Head-tail adaptor protein from Brevundimonas: a minibinder, change by change

The target is a head-tail adaptor protein from an unclassified Brevundimonas; the sequence may be one domain of it. Proteins of this family help join the head of a tailed phage to its tail.

Target sequence: MPGAGELRNRVRFDQRGEDDNGDPLGDWEPGKTVWTQVKWLRGSEAAVSQRLEGKQPVALVIRTSAAARLIGPGFRAVAISGRDVVAGTEFNITAVSPAKEAGFIDILAVAGQAAG

The binder is a 93-residue minibinder, and its first version is the first incumbent, the design each new candidate must beat.

Starting binder sequence: SKAKKMREKIYDLFLDMMDAAEEKGSEKLLDDTVDKMKKFTEKYGGEPPPPDFFDPDSPDSPVGIIKKLLKNYSKLFSKSLIKKMKKLIKEYQ

Modelled complex:
């Protein structure tokens, strides 16, 4: 179910600084909470291995903007509310790409919380 | 293009209406707005715009969708949001 019509989840994108070695400096800086489509991905061998370790790959689709274009691996995503998420779930962002539909971006991530 | 600019304004309005739904606790407004945004994207999100894109009298056109949401939910919208919706309707009628 791709596209803007499923932007019904609230996801916050936090940023954190890094030292000269690329290691985290300080706490996550809370960012903007945005309407987000959450697509739970399945079927890949990497996804199967990550599920066994309690990790789940996802695509987070959001409206593009100047702020959205800055999102990348130095950010995390935190589920706030929505039908397709468990509140509090954290996502480690792995890549960003243009979405299939113009005006949106896909944020590829891995959820660190799974029931199995 | 004129269609691309209009789409951007329409999506901004959809997101503003979803914010209003969250603020007012209206699941009905949220569900209706999300559904209409999905249908708008399916019919009007691509290029070239279909022939009825700028038809203000069609209830399923981009302007028609905004008119319908304004008619049905204006009591939940801030004065500034209502003004933005009316400005778009006037600009593209």
């Amino acid at each position: 179910m791709p596209g803007a019509g499923e932007l019904r989840n609230r996801v916050r994108f936090d940023q954190r600084g890094e030292d000269d070695n690329g290691d985290p400096l300080g706490d996550w800086e809370p960012g903007k909470t945005v309407w987000t489509q959450v697509k739970w991905l399945r079927g890949s061998e990497a996804a199967v291995s990550q599920r066994l370790e309690g990790k789940q790959p996802v695509a987070l689709v959001i409206r593009t903007s100047a702020a959205a274009r800055l999102i990348g691996p130095g950010f995390r995503a935190v589920a706030i509310s929505g039908r397709d998420v468990v509140a509090g779930t954290e996502f480690n962002i792995t890549a960003v790409s243009p979405a299939k539909e113009a005006g949106f971006i896909d944020i590829l991530a891995v959820a660190g919380q799974a029931a199995g | 293009s004129k269609a691309k600019k209009m789409r951007e304004k329409i999506y901004d309005l959809f997101l503003d209406m979803m914010d209003a739904a969250e603020e007012k606790g209206s699941e009905k407004l949220l569900d209706d707005t999300v559904d209409k945004m999905k249908k708008f994207t399916e019919k009007y999100g691509g290029e070239p715009p279909p022939p009825d894109f700028f038809d203000p009298d069609s209830p399923d056109s981009p302007v028609g969708i905004i008119k319908k949401l304004l008619k049905n939910y204006s009591k939940l919208f801030s004065k500034s949001l209502i003004k933005k919706m009316k400005k778009l309707i006037k600009e593209y009628q």

The site combines strand residues R8, R10, W35, R63 and F104 with the loop A4 to L7. It offers positive charge from the arginines, a broad aromatic surface at W35, and one negative charge at E6. Two binder helices cover it. On helix 1, Y11, L15, M18, D19 and E22 face the target; on helix 2, L30, D31, V34, M37 and K38 do. Structures here are modelled, and every stated effect on binding comes from a computed estimate of the interface, not from an experiment.

1. The first candidate carries two changes, M17A on helix 1 and V34L on helix 2. It ranks about level with the incumbent, which stays. Binder M17 has no steady target contact, and neither does A17. V34 rests against target R8; L34 reaches L7 as well, and binder M37 also gains contact with L7. The extra apolar contact brings no clear predicted benefit, perhaps because V34 already fills its place adequately.

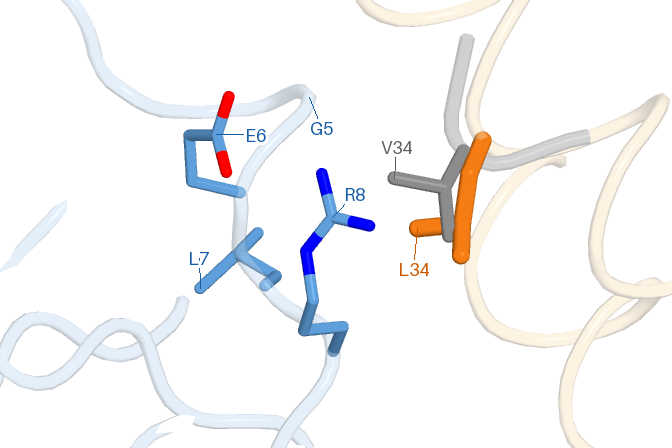
Close-up of V34L, with the old side chain in gray, the new one in orange, and target residues G5, E6, L7 and R8 in blue. Each close-up shows one of several predicted models, with close polar atoms joined by dashes; the discussion ignores those that don't recur across predictions.

2. The next candidate combines M18K on helix 1 with M37N on helix 2. Computed binding goes down sharply, and the incumbent stays. In the incumbent, M18 lies against target L7 and W35, while M37 touches A4. The model finds no dependable placement for the new side chains. Both changes put polar groups where apolar ones sat, which probably suits these surfaces poorly, but the pair can't be separated.

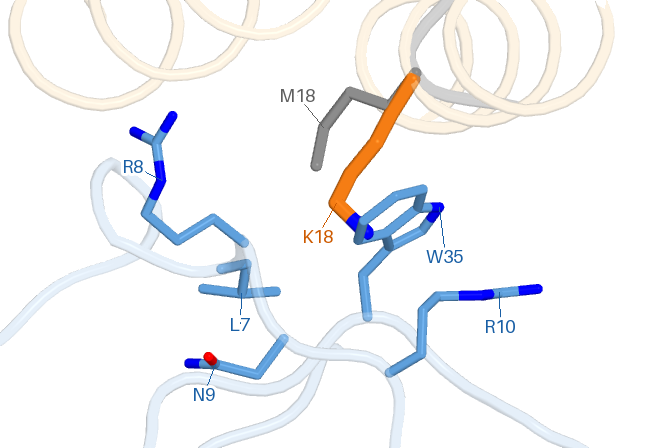
M18K laid onto the earlier design's pose, near target residues L7, R8, N9, R10 and W35.

3. Here the only change is D19G, on helix 1. The candidate ranks far worse and is dropped. D19 makes a hydrogen bond to target W35, and G has no side chain with which to replace it. That loss is a plausible cause, although the candidate's own pose is too uncertain to show what happens instead.

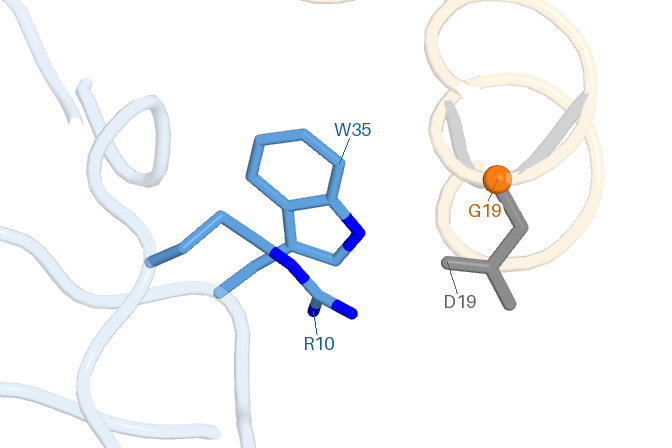
D19G laid onto the earlier design's pose, beside target residues R10 and W35.

4. Two changes come together: E22D on helix 1 and L30F on helix 2. The modelled interaction gets much weaker, so neither is kept. E22 forms a salt bridge with target R10 and also touches W35, which L30 contacts too. D keeps the negative charge but is shorter, and F is bulkier than L; either difference might disturb the fit around W35. This candidate can't say which matters, and its contacts can't be read reliably.

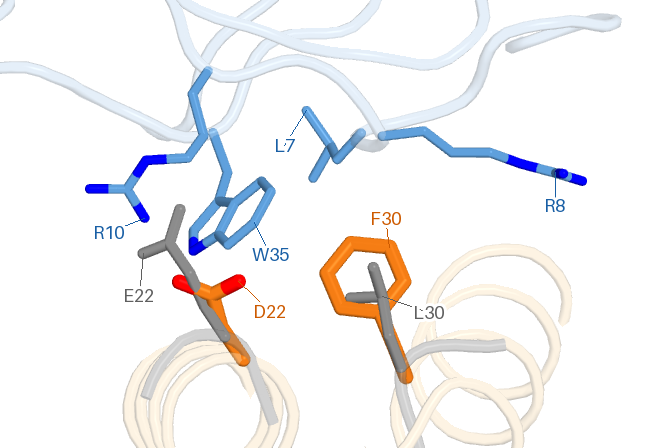
Close-up of L30F and E22D, with target residues L7, R8, R10 and W35.

5. This candidate makes one change, K38V, on helix 2. It ranks better, and V38 is carried forward in the new incumbent. K38 touches target G5 and forms a salt bridge with E6; V38 gives up that charge pairing but packs against both residues. Elsewhere, binder D35 gains a salt bridge with R8, though it also sits near the like-charged E6, and M37 adds contact with L7. A compact apolar side chain seems to serve this spot better than the long charged one.

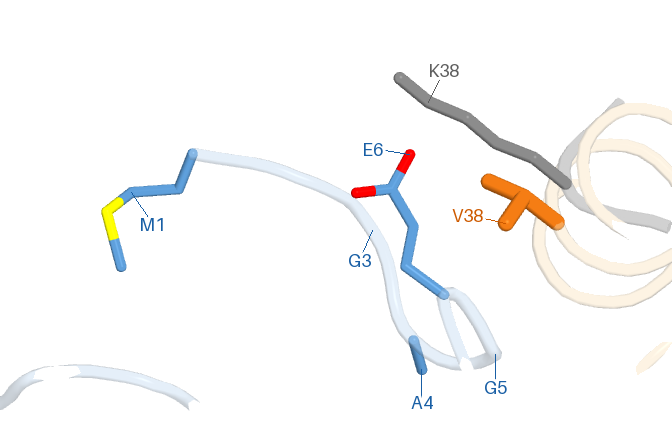
Close-up of K38V, with target residues M1, G3, A4, G5 and E6.

6. Next come M18G on helix 1 and M37H on helix 2. Computed binding falls far below the incumbent's, and both changes are set aside. M18 covers target L7 and W35; M37 now touches G5 and L7. G removes a whole side chain, while H brings a more polar ring. Loss of apolar cover is a reasonable suspicion, but the two effects are entangled and the pose is unreliable.

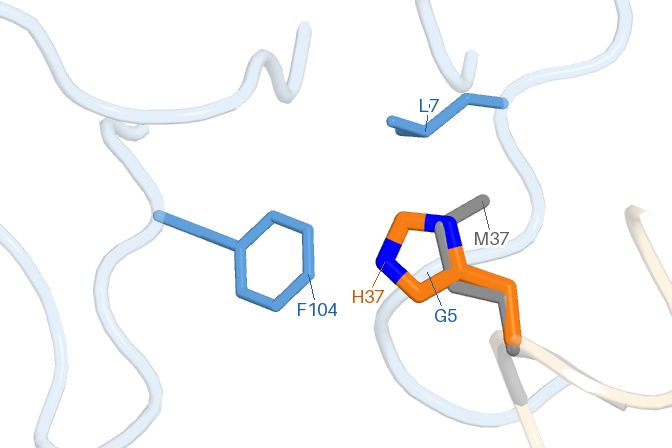
M37H laid onto the earlier design's pose, near target residues G5, L7 and F104.

7. M18G returns, this time with E22D, so both changes lie on helix 1. The candidate ranks far worse, and the incumbent stands. M18 supplies contact with target L7 and W35, while E22 touches W35 and pairs with R10. With both altered, the model gives no trustworthy arrangement. The likely weakness is thinner cover over W35, which both original side chains touch.

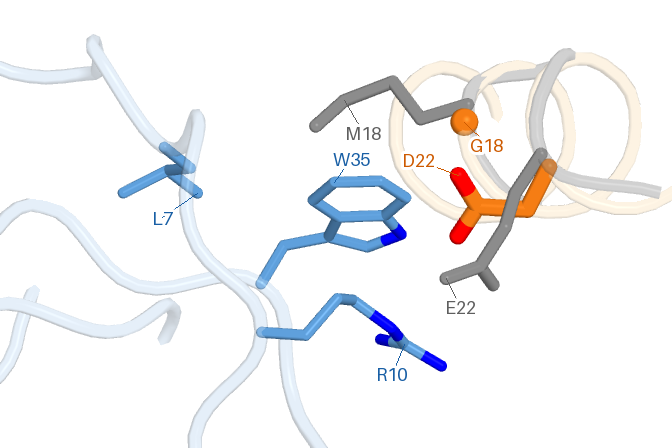
E22D and M18G laid onto the earlier design's pose, with target residues L7, R10 and W35.

8. Now M18G is tried alone. The modelled interaction again gets far weaker, and M18 stays. Because nothing else differs, this drop belongs to position 18 itself. M18 touches target L7 and W35, and G offers no side chain to do so, which probably explains much of the loss.

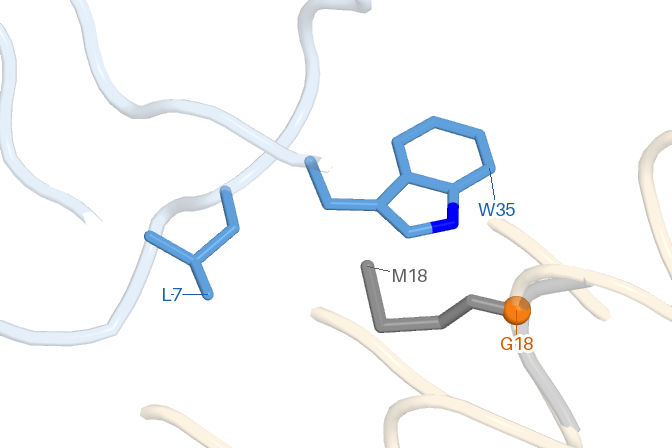
M18G laid onto the earlier design's pose, beside target residues L7 and W35.

9. The single change is L15E, on helix 1. Computed binding goes down by a large margin, and L15 is retained. L15 packs against target W35 and R63. An acid could in principle suit the positive R63, so simple charge matching would not forecast this result. With no dependable pose for E15, the contacts leave the drop unexplained.

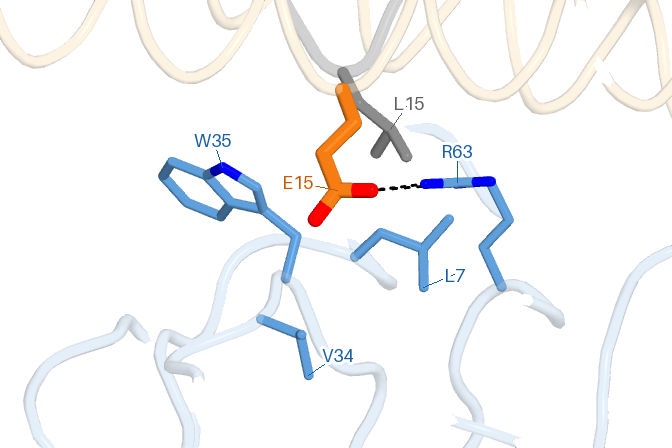
Close-up of L15E, with target residues L7, V34, W35 and R63.

10. This candidate pairs A3S with E22D, both on helix 1. It ranks far worse than the incumbent and goes no further. A3 has no steady target contact, whereas E22 holds its salt bridge with target R10 and its contact with W35. The shorter reach of D22 is the more natural suspect, but S3 changes at the same time and the new contacts are uncertain.

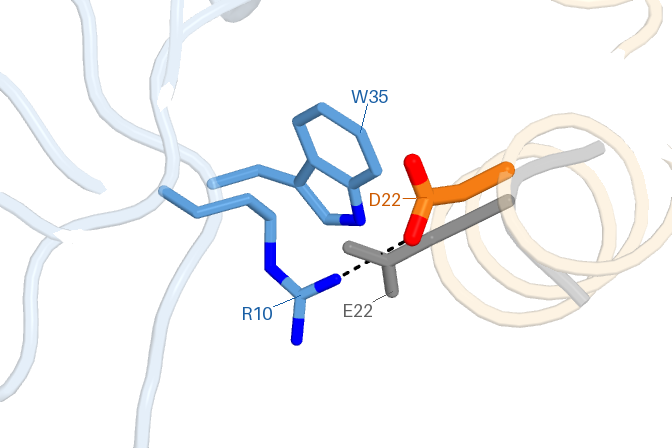
Close-up of E22D, with target residues R10 and W35.

11. M18L, on helix 1, is the only change. The candidate ranks far worse, so M18 remains. L is apolar too, yet the model can't place it confidently against target L7 and W35, where M18 sits. Apolar character alone is evidently not enough in this prediction; the longer, more flexible shape of M may matter.

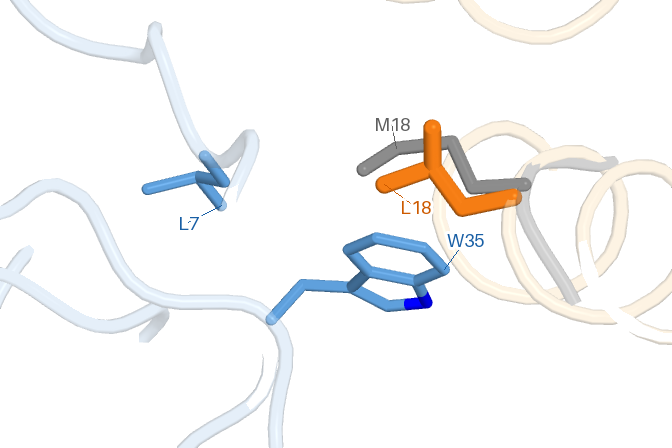
M18L laid onto the earlier design's pose, beside target residues L7 and W35.

12. On helix 2, V38I adds just one carbon to the side chain. Even so, the modelled interaction becomes far weaker, and V38 stays. V38 packs against target G5 and E6; I38 has no reliable placement. Size alone is a poor explanation, since the still longer K38 was accommodated in the starting design, and the contacts offer no better one.

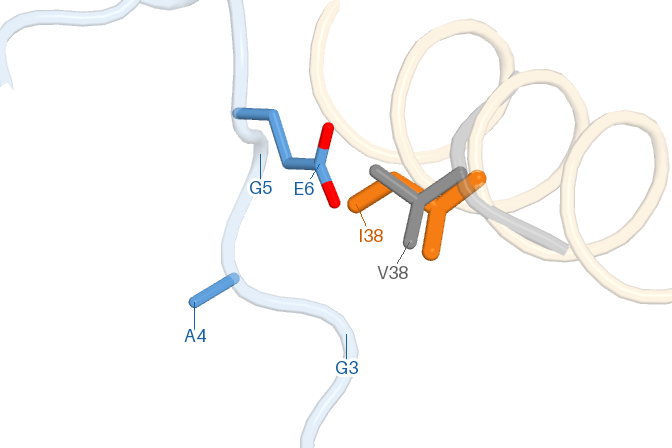
Close-up of V38I, with target residues G3, A4, G5 and E6.

13. L15E comes back, now joined by E27K on helix 2. The candidate ranks better, and both changes enter the new incumbent. E15 keeps contact with target R63, a plausible partner for its negative charge, but gives up W35. E27 had only a slight contact with R83, and K27 has no steady one. The D31 salt bridge with R83 disappears, as does the closeness of D35 to E6. Since L15E alone did badly, the benefit belongs to the pair; why K27 helps is not visible in the contacts.

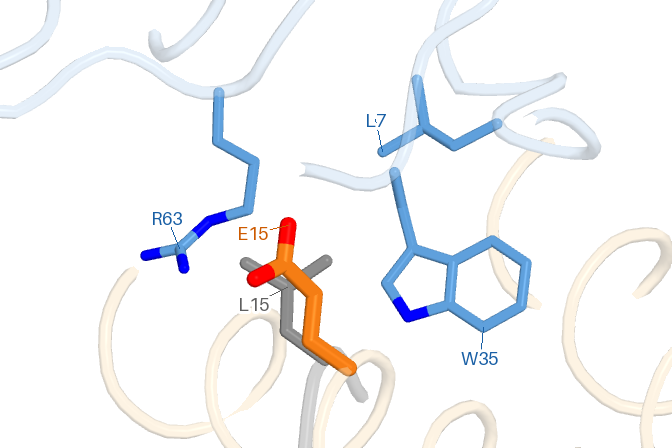
Close-up of L15E, with target residues L7, W35 and R63.

14. The changes are E22D on helix 1 and V38K on helix 2. Computed binding goes down steeply, and neither is kept. D22 still pairs with target R10 and touches W35, and K38 recovers its salt bridge with E6 along with contact to G5. However, binder D35 loses its salt bridge with R8. That may contribute, but the result can't be divided between the two changes.

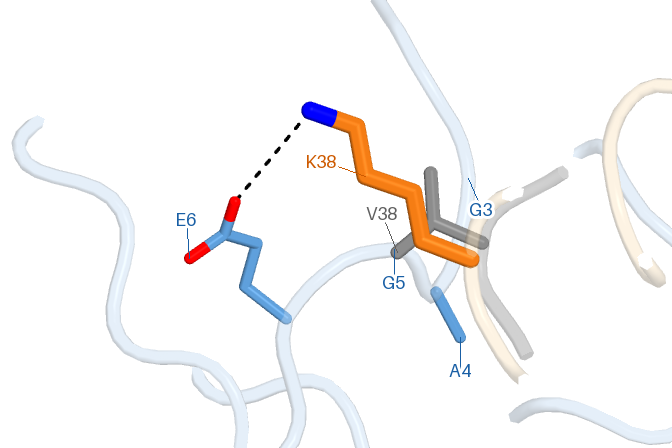
Close-up of V38K, with target residues G3, A4, G5 and E6.

15. E15Q on helix 1 is combined with M37F on helix 2. The candidate ranks far worse, leaving E15 and M37 in place. E15 sits against target R63, and Q has similar size but no charge, so a lost attraction is one possible reason. M37 touches G5 and L7, and a rigid aromatic ring replaces it. The pose is too uncertain to apportion the blame.

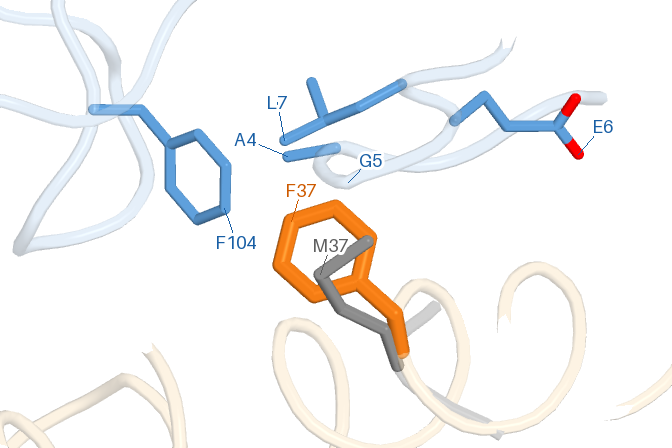
M37F laid onto the earlier design's pose, near target residues A4, G5, E6, L7 and F104.

16. E22D is now tested by itself. The modelled interaction still gets far weaker, and E22 stays. This isolates the cost of D at position 22 in the current design. Yet D22 retains both the salt bridge with target R10 and the contact with W35, so the contacts don't account for the drop. The shorter side chain may simply hold them less favorably.

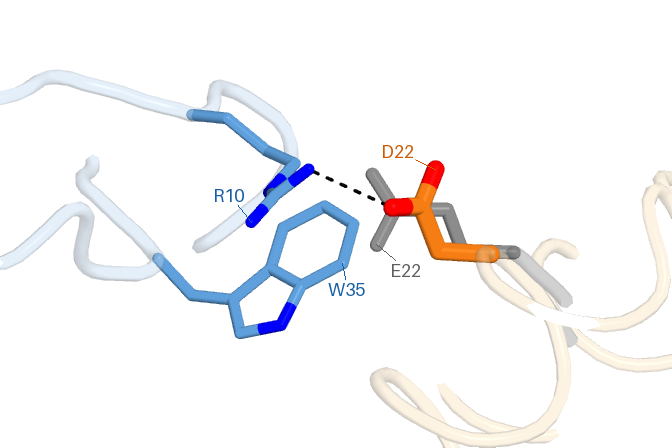
Close-up of E22D, with target residues R10 and W35.

17. Two helix 2 changes, L30F and V38K, are made together. Computed binding falls heavily, and the incumbent is unchanged. L30 touches target W35, while V38 packs against G5 and E6. Neither replacement is placed with confidence. The larger ring at position 30 may fit poorly, but K38 changes alongside it, so its share is unknown.

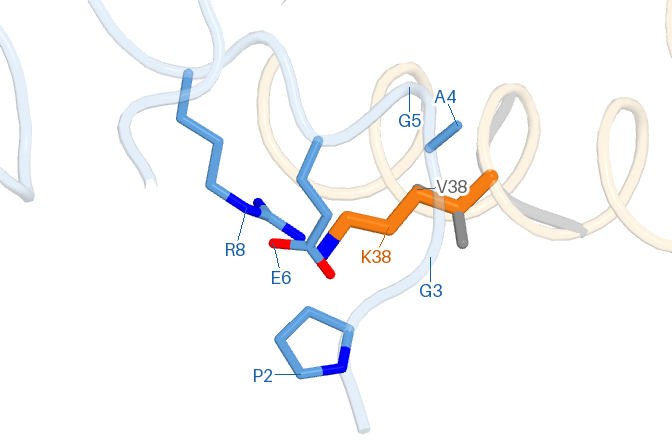
V38K laid onto the earlier design's pose, near target residues P2, G3, A4, G5, E6 and R8.

18. A3S on helix 1 is joined by G46L, in a binder loop. The candidate ranks better, and both changes are carried forward. Position 3 has no steady target contact before or after. G46 had none either, but L46 packs against target K100. Nearby, the G45 backbone forms a hydrogen bond with the backbone of A102, and binder R7 also touches A102, while V38 loses contact with G5. The wider contact area is a likely source of the gain, though S3 was not tested separately here.

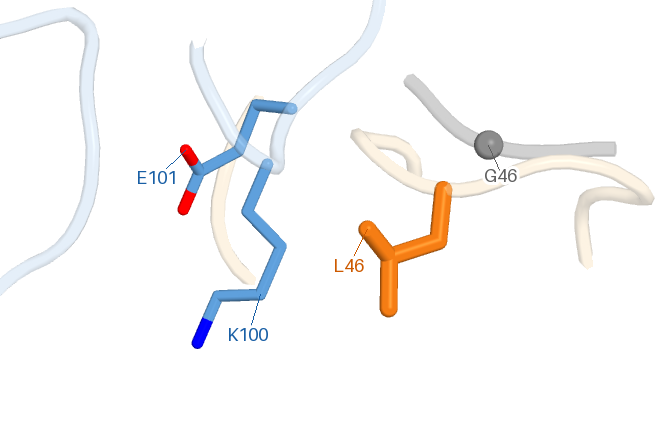
Close-up of G46L, with target residues K100 and E101.

This last candidate is the overall best. It carries A3S, L15E, E27K, K38V and G46L, and its computed binding ranks far better than the starting design's.

Final binder sequence: SKSKKMREKIYDLFEDMMDAAEEKGSKKLLDDTVDKMVKFTEKYGLEPPPPDFFDPDSPDSPVGIIKKLLKNYSKLFSKSLIKKMKKLIKEYQ

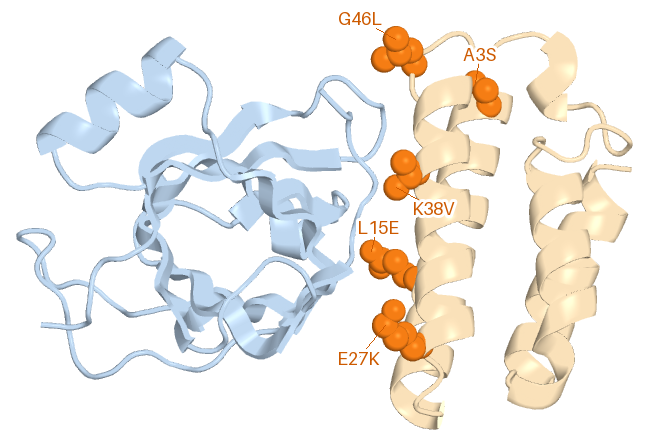
The whole final complex, with the target in pale blue, the binder in pale orange, and side chains that differ from the start as orange spheres.

What this target wants from a binder

The predictions favor a helix 1 that covers W35 while answering the arginines. Position 18 wants M: G and L each fail alone, and K fails alongside another change. Position 19 wants D, which bonds to W35; G is costly. Position 22 wants E rather than D, even though both can pair with R10. At position 15, E can serve next to R63, but the support for it comes only with K27; without that partner, it ranks far worse than L.

On helix 2, V is the best choice tried at position 38, ahead of K and I. Keep L30 near W35 and M37 near G5 and L7, with some doubt, because their replacements were tested only in combinations. D31 and D35 both pair with R8 in the final model and seem worth preserving, though neither was varied. Position 34 looks more forgiving, since L there, together with A17, made little difference.

Beyond the helices, an apolar L46 can extend the interface to K100, a gain seen only together with S3. Above all, avoid stripping side chains from the W35 surface, and don't assume that a similar residue is a safe substitute: E to D, M to L and V to I are all predicted to be costly here.